Designing a minibinder against a tetratricopeptide repeat protein

The target is a tetratricopeptide repeat protein from unclassified Acidobacteriota, possibly just one domain of it.

Target sequence: MAIYERGLEALQRHDYEGAGNLFDSVLRQYPEEKELHERVRLYLNICQRQVKPRESSPQTVDERLYAATLAINGGQYDQAIAHLRLVRDEDPDNDHALYMLAVAHAQRDEHAEAVAHLERAIALNHENRALARNDPDLEPLRDDESFRAALEAPPLAPRSPHPRRPFKSRTAR

Starting binder sequence: SEEEADRITKVTFELADESGLGTHEGRLLVRRVLAEVKEMRRRGEPPLNYDELKKAIERAIAEQ

Structure prediction before any mutation:
Amino acid sequence: MAIYERGLEALQRHDYEGAGNLFDSVLRQYPEEKELHERVRLYLNICQRQVKPRESSPQTVDERLYAATLAINGGQYDQAIAHLRLVRDEDPDNDHALYMLAVAHAQRDEHAEAVAHLERAIALNHENRALARNDPDLEPLRDDESFRAALEAPPLAPRSPHPRRPFKSRTAR
Amino acid sequence: SEEEADRITKVTFELADESGLGTHEGRLLVRRVLAEVKEMRRRGEPPLNYDELKKAIERAIAEQ
């Protein structure tokens, strides 16, 4: 039953479309396995609810951003990330989508991913730094060194090396 | 300026929380208020004092 086990592995890594396809294959290839079919139908129901039918799929950037917001509020961070990646693929400079990706990853305790997306959002729009500094949903990152550095970093602007002038004051904070 | 943006963001989140808005609604409100302030600065208008800012935020909350 390698197909069934591959379906379970896909489900565990939240590949709901892949898991659904594998579980459909189980139903077709093992039509006589009634107990297996009962379990597979439960998993398939889960996969189908996550892989939304076309009649309710968000189509525009705004619709995808709204769907991602609802998913974050519902604790469905994988679903939010899936929507937001589609926005990012169509509009790579959408700082709102990058910020929401940072929120979703922060809520999953994926600090490096969260900070990477946040840094990009801040580079595109400096106001995202003030938003991030005061956003309760980014609280899980508060002690992360990269997060704190991102909140202090200047915008992506000139990269010319400045002359190394010794400052008289040593108090950098 | 970032200092003004930080002040506006903090006050906006505080007023949104006092009004019972969730974090998502608070973020949308912050983005609206910052966009309005940015437009005011582009037109050369002076920064809002606290009372003016509070009233603008309260008006924006009522419109939601």

Every structure and every change in binding described here is computed, not measured.

Q: Step 1 makes F13H and R31M in the starting binder. F13, in helix 1, rests on the target's L131, N134, D135 and P136. R31, in helix 2, forms a salt bridge with the target's D95, lies against H96 and hydrogen-bonds to N128. What happens?

A: The pair is predicted to be very harmful, and the starting design remains the running best. No reliable binding arrangement emerges. A more polar ring at 13 or the loss of arginine's polar bonds could be responsible.

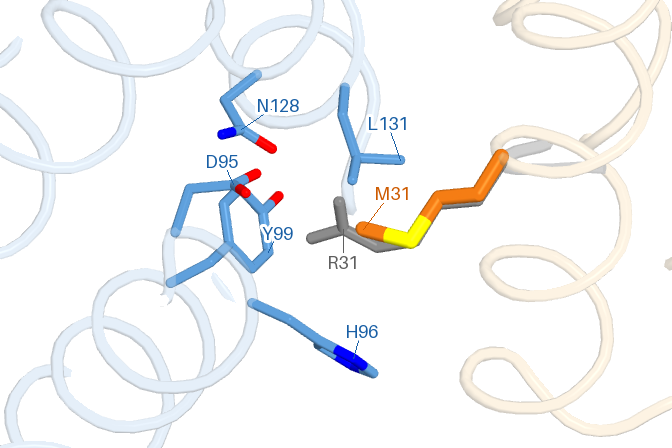
R31M, overlaid on the earlier pose near the target's D95, H96 and N128, with the old side chain gray, the new one orange and target residues blue. Throughout, dashed lines are the polar contacts of just the one model drawn; the description keeps to bonds found in a majority of the models.

Q: Step 2 combines F13R with V30M and L34R. Besides F13's contacts, V30 touches the target's L131 and L34 its E127. How does this fare?

A: It underperforms badly in silico and is dropped. The binder cannot be placed with confidence. Two nonpolar contact residues become charged at once, a plausible cause, though no single substitution can be blamed.

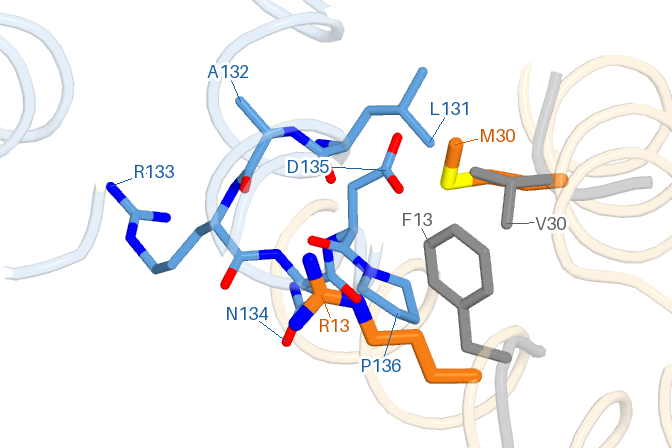
F13R and V30M, overlaid on the earlier pose beside the target's L131 to P136.

Q: Step 3 tries R31W alone, replacing the arginine that reaches the target's D95, H96 and N128. What is the result?

A: The modelled interaction gets stronger, and R31W enters the running best. W31 gives up the salt bridge but still hydrogen-bonds to the target's N128, and lies against H96, Y99 and L131. The binder's K10, H24 and R27 also gain contacts. The broad indole probably covers this partly nonpolar surface better while still offering a hydrogen-bond donor.

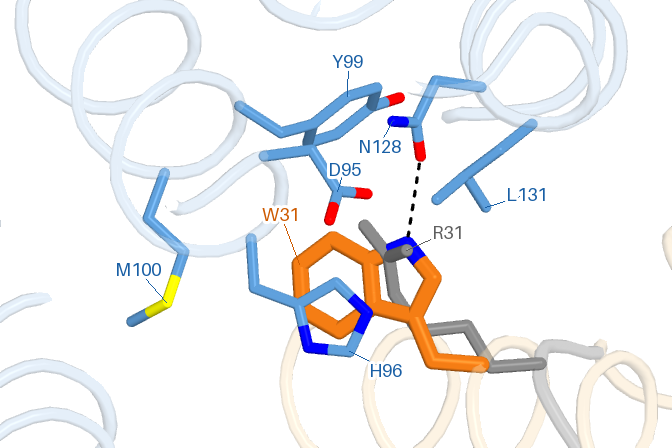
R31W among the target's D95, H96, Y99, N128 and L131.

Q: Step 4 pairs F13D with H24F. F13 now sits on the target's L131, N134 and D135, while H24 hydrogen-bonds to its T69 and touches M100. What follows?

A: This is expected to hurt greatly and is discarded. No trustworthy pose is found. Aspartate would remove nonpolar surface and put negative charge near the target's D135, although H24F may also contribute.

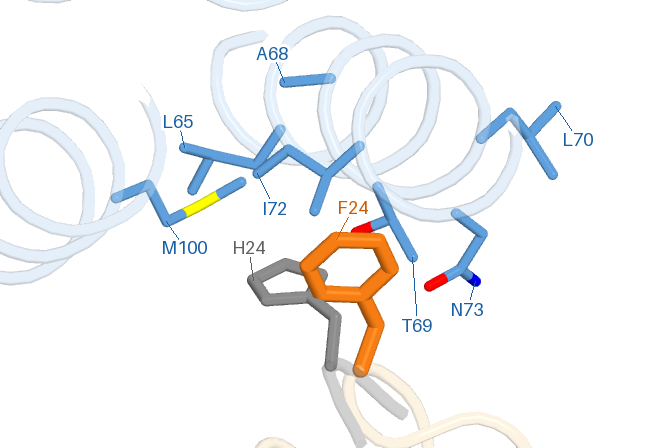
H24F, overlaid on the earlier pose near the target's T69, I72, N73 and M100.

Q: Step 5 makes only L34R, where leucine lies against the target's E127. How does arginine do here?

A: It is predicted to be very harmful, so leucine stays. Although a salt bridge might seem possible, no convincing complex forms. The position may need nonpolar packing against the glutamate's carbon chain more than an opposite charge.

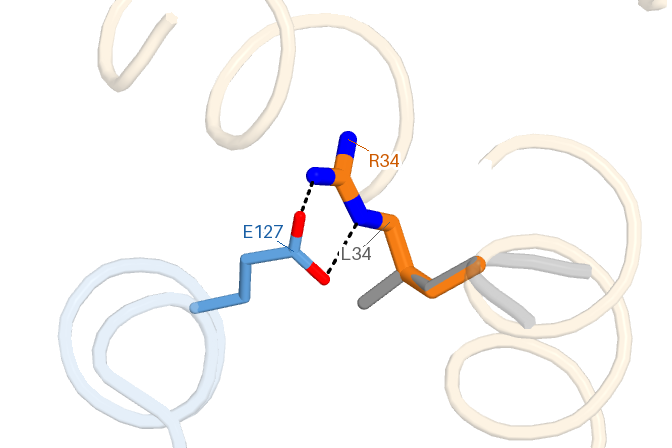
L34R beside the target's E127.

Q: Step 6 introduces D6E and F13Y. D6 hydrogen-bonds to the target's N134, and F13 covers its L131, N134 and D135. Which way does the prediction move?

A: The modelled interaction gets much weaker, and neither is kept. E6 retains the hydrogen bond and forms a salt bridge with the target's R133, but Y13 touches only N134, and the binder's H24 and R27 each lose a contact. The added hydroxyl may fit poorly and shift the binder, though D6E is not cleared.

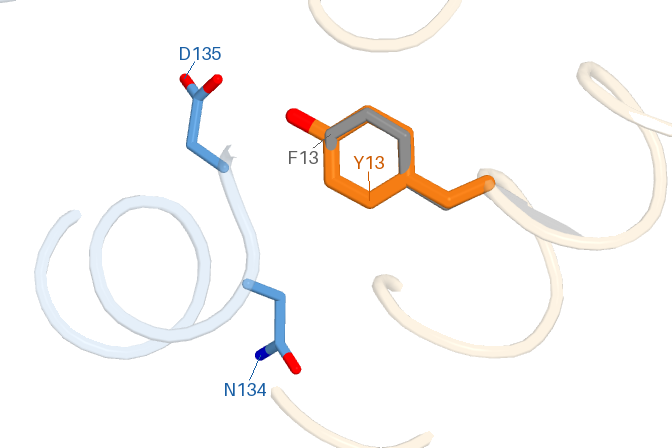
F13Y near the target's N134 and D135, with the old binder overlaid on the new pose.

Q: Step 7 makes G22S and L34F. G22, in a loop, has no lasting target contact, and L34 touches the target's E127. What do they do?

A: Together they outperform the running best in silico and are carried forward. S22 adds a hydrogen bond to the target's N73, and F34 stays against E127. The new bond, the larger nonpolar face or both could explain the gain.

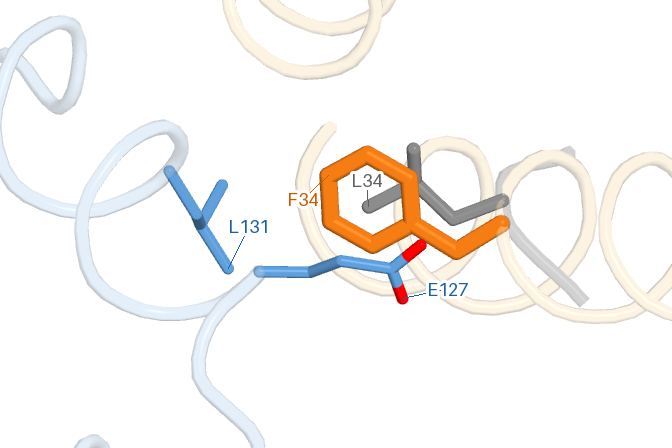
L34F near the target's E127 and L131, with the old binder overlaid on the new pose.

Q: Step 8 brings E3D, R27L and L28V. E3 makes no regular target contact, and L28 just grazes the target's T69. R27 lies along the target's Y99, V103 and L131 and forms salt bridges with D135 and D137. What is the effect?

A: The set is expected to hurt severely and is rejected. The binder has no dependable pose. R27L is the likeliest cause, since leucine cannot pair with the two aspartates.

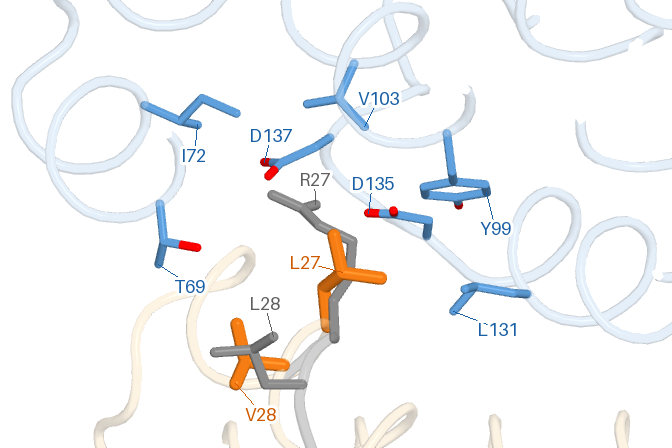
R27L and L28V near the target's T69, Y99, V103, D135 and D137.

Q: Step 9 makes P46E and P47Y, at loop positions with no stable target contact. How does the design respond?

A: It underperforms in silico, so the prolines stay. Neither new residue engages the target, and the binder's D6 loses a salt bridge with the target's R133. The contacts offer little explanation, but the prolines may help hold the binder's shape.

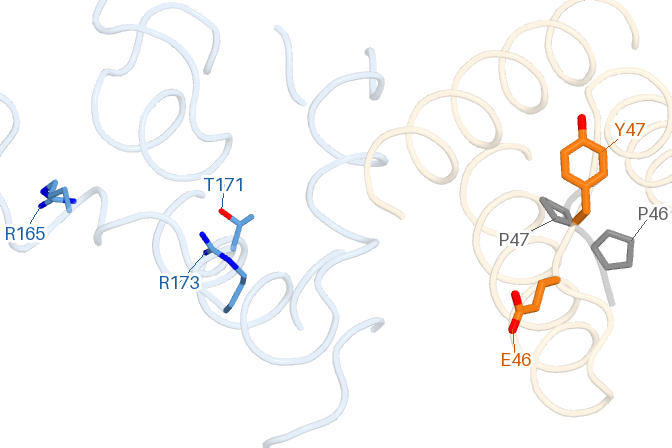
P46E and P47Y with the target's R165, T171 and R173.

Q: Step 10 combines E4V, A5L and K38R. E4 has no consistent target contact, A5 brushes the target's E127 and A130, and K38 forms a salt bridge with E127. What comes of it?

A: The trio is predicted to be helpful and joins the running best. L5 now rests on the target's E127, and R38 adds packing there while preserving the salt bridge. V4 makes no steady contact, and the binder's T9 loses the target's A130. Fuller enclosure of E127 may be the benefit, but the credit cannot be divided.

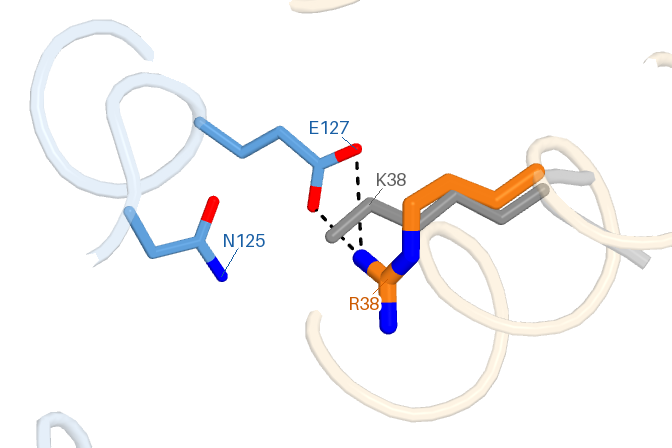
K38R near the target's N125 and E127.

Q: Step 11 tries R7M, H24V and R41A. Neither arginine holds a target contact, while H24 hydrogen-bonds to the target's T69 and touches I72 and M100. What is the outcome?

A: The set is predicted to be harmless but no improvement, so the running best stands. V24 lies against the target's T69, I72 and N73, and the binder's T9 regains A130. M7 and A41 remain unengaged. This packing may offset the lost hydrogen bond.

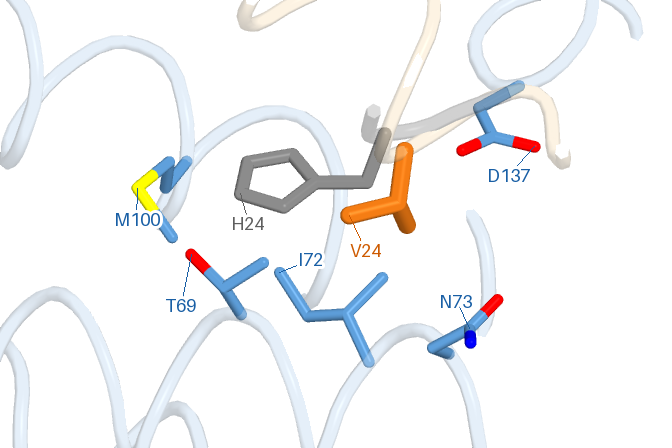
H24V among the target's T69, I72, N73 and M100.

Q: Step 12 makes S22G, H24Q and W31R. S22 hydrogen-bonds to the target's N73, H24 meets T69, I72 and M100, and W31 meets H96, Y99, L131 and N128. How does this compare?

A: The modelled interaction gets weaker, and the variant is set aside. G22 loses its bond, and Q24 keeps only the target's T69. R31 recovers the salt bridge with the target's D95 but leaves Y99 and L131. That agrees with step 3, though all three substitutions shed contacts.

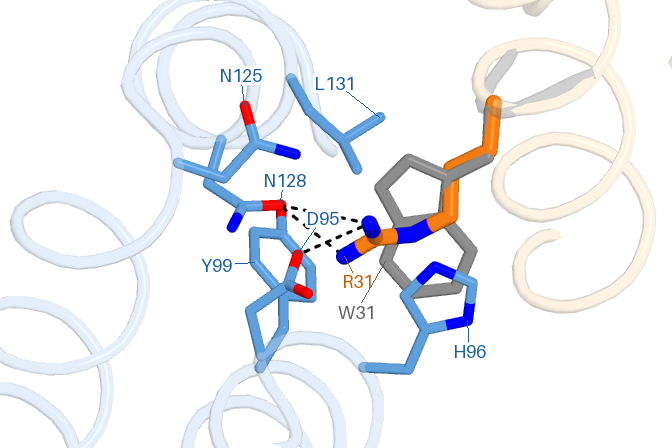
W31R near the target's D95, H96, Y99 and N128, with the old binder overlaid on the new pose.

Q: Step 13 pairs K10R with F13M. K10 touches the target's N134, and F13 spans its L131, N134, D135 and P136. What happens?

A: The modelled interaction is essentially unchanged, and the pair is not adopted. R10 keeps the target's N134, while M13 only skims N134 and P136. The lost contacts cost surprisingly little. Unless R10 compensates, nonpolar character may matter more at 13 than a ring.

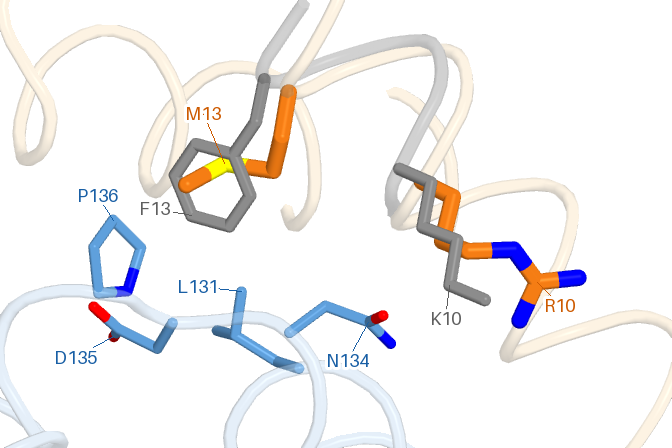
F13M and K10R beside the target's L131, N134, D135 and P136.

Q: Step 14 makes H24V by itself, removing the histidine that meets the target's T69, I72 and M100. What does it show?

A: It is predicted to be harmless, with no real gain, and H24 stays. Valine again touches the target's T69, I72 and N73, so the hydrogen bond to T69 appears dispensable.

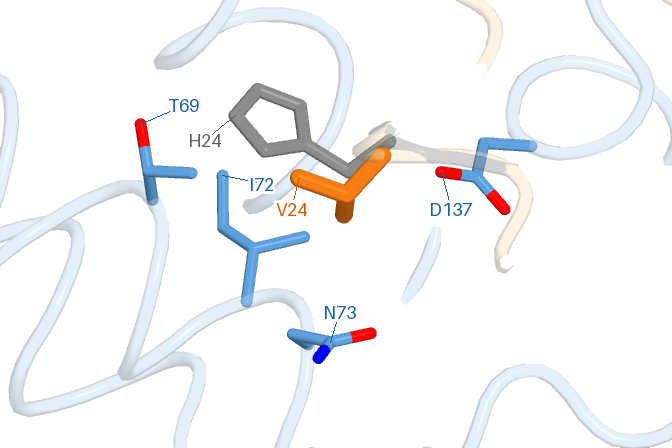
H24V near the target's T69, I72 and N73, with the old binder overlaid on the new pose.

Q: Step 15 introduces E2F, R27K and F34N. E2 forms salt bridges with the target's R129 and R133, R27 with its D135 and D137, and F34 rests on its E127. How do they fare?

A: They underperform heavily in silico and are dropped. The binder docks differently, with F2 on the target's R49, Y66 and L70, K27 by E38, L42 and D62, and N34 bonded to N73. Altering three anchors at once probably undoes the original fit, so this says little about lysine alone.

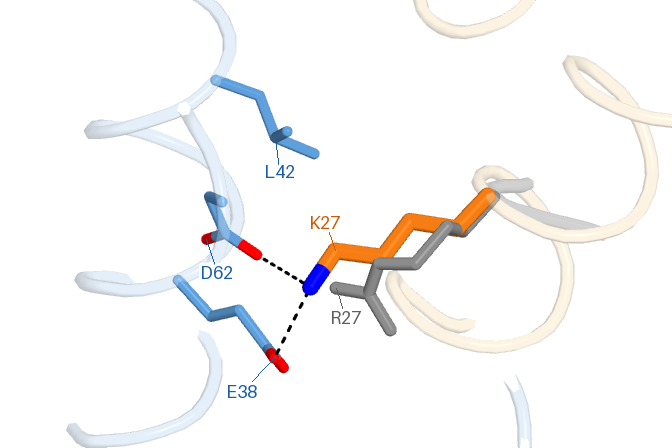
R27K near the target's E38, L42 and D62, with the old binder overlaid on the new pose.

Q: Step 16 makes F34S alone, replacing the ring that lies on the target's E127. What is the result?

A: It is expected to hurt a great deal, so F34 stays. Serine hardly reaches the target's E127, and the binder's R38 loses its packing there too. Along with step 5, this suggests that 34 needs both bulk and nonpolar character.

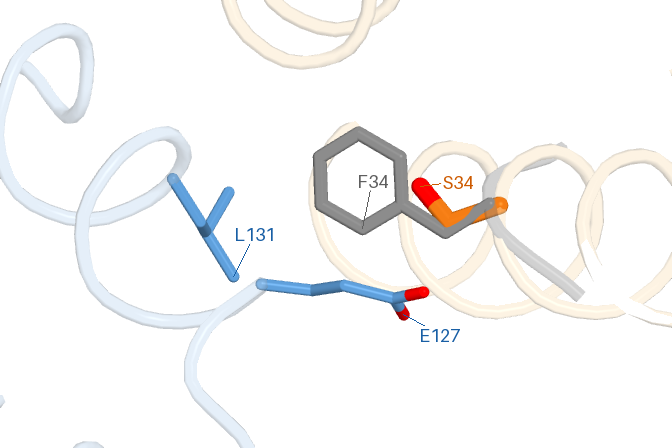
F34S near the target's E127 and L131.

The best design overall comes from step 10 and carries E4V, A5L, G22S, R31W, L34F and K38R. It far outperforms the starting binder in silico, with a confidently predicted interface.

Final binder sequence: SEEVLDRITKVTFELADESGLSTHEGRLLVWRVFAEVREMRRRGEPPLNYDELKKAIERAIAEQ

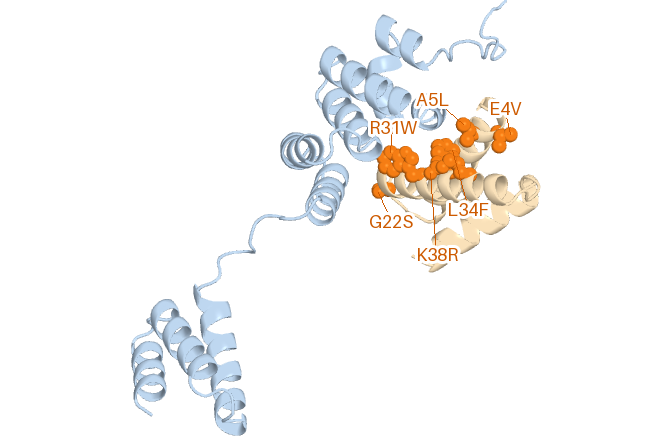
The whole final complex, with the target pale blue, the binder pale orange and side chains that differ from the start as orange spheres.

The predictions favor a binder that covers the target's L131 and its neighbors with nonpolar side chains. The best-supported choices are tryptophan at 31, against the target's H96, Y99 and L131, and phenylalanine or leucine at 34, against E127. Position 13 suits phenylalanine and seems to tolerate methionine. Around this core, the favored design keeps R27 for the target's D135 and D137, and acidic residues at 2 and 6 for its R129 and R133. S22, L5 and R38 add contacts, though each arrives with other substitutions, and position 24 accepts histidine or valine.

The predictions disfavor arginine or serine at 34. On less direct evidence, they also argue against polar or charged residues at 13, tyrosine included, and against replacing R27 or the prolines at 46 and 47.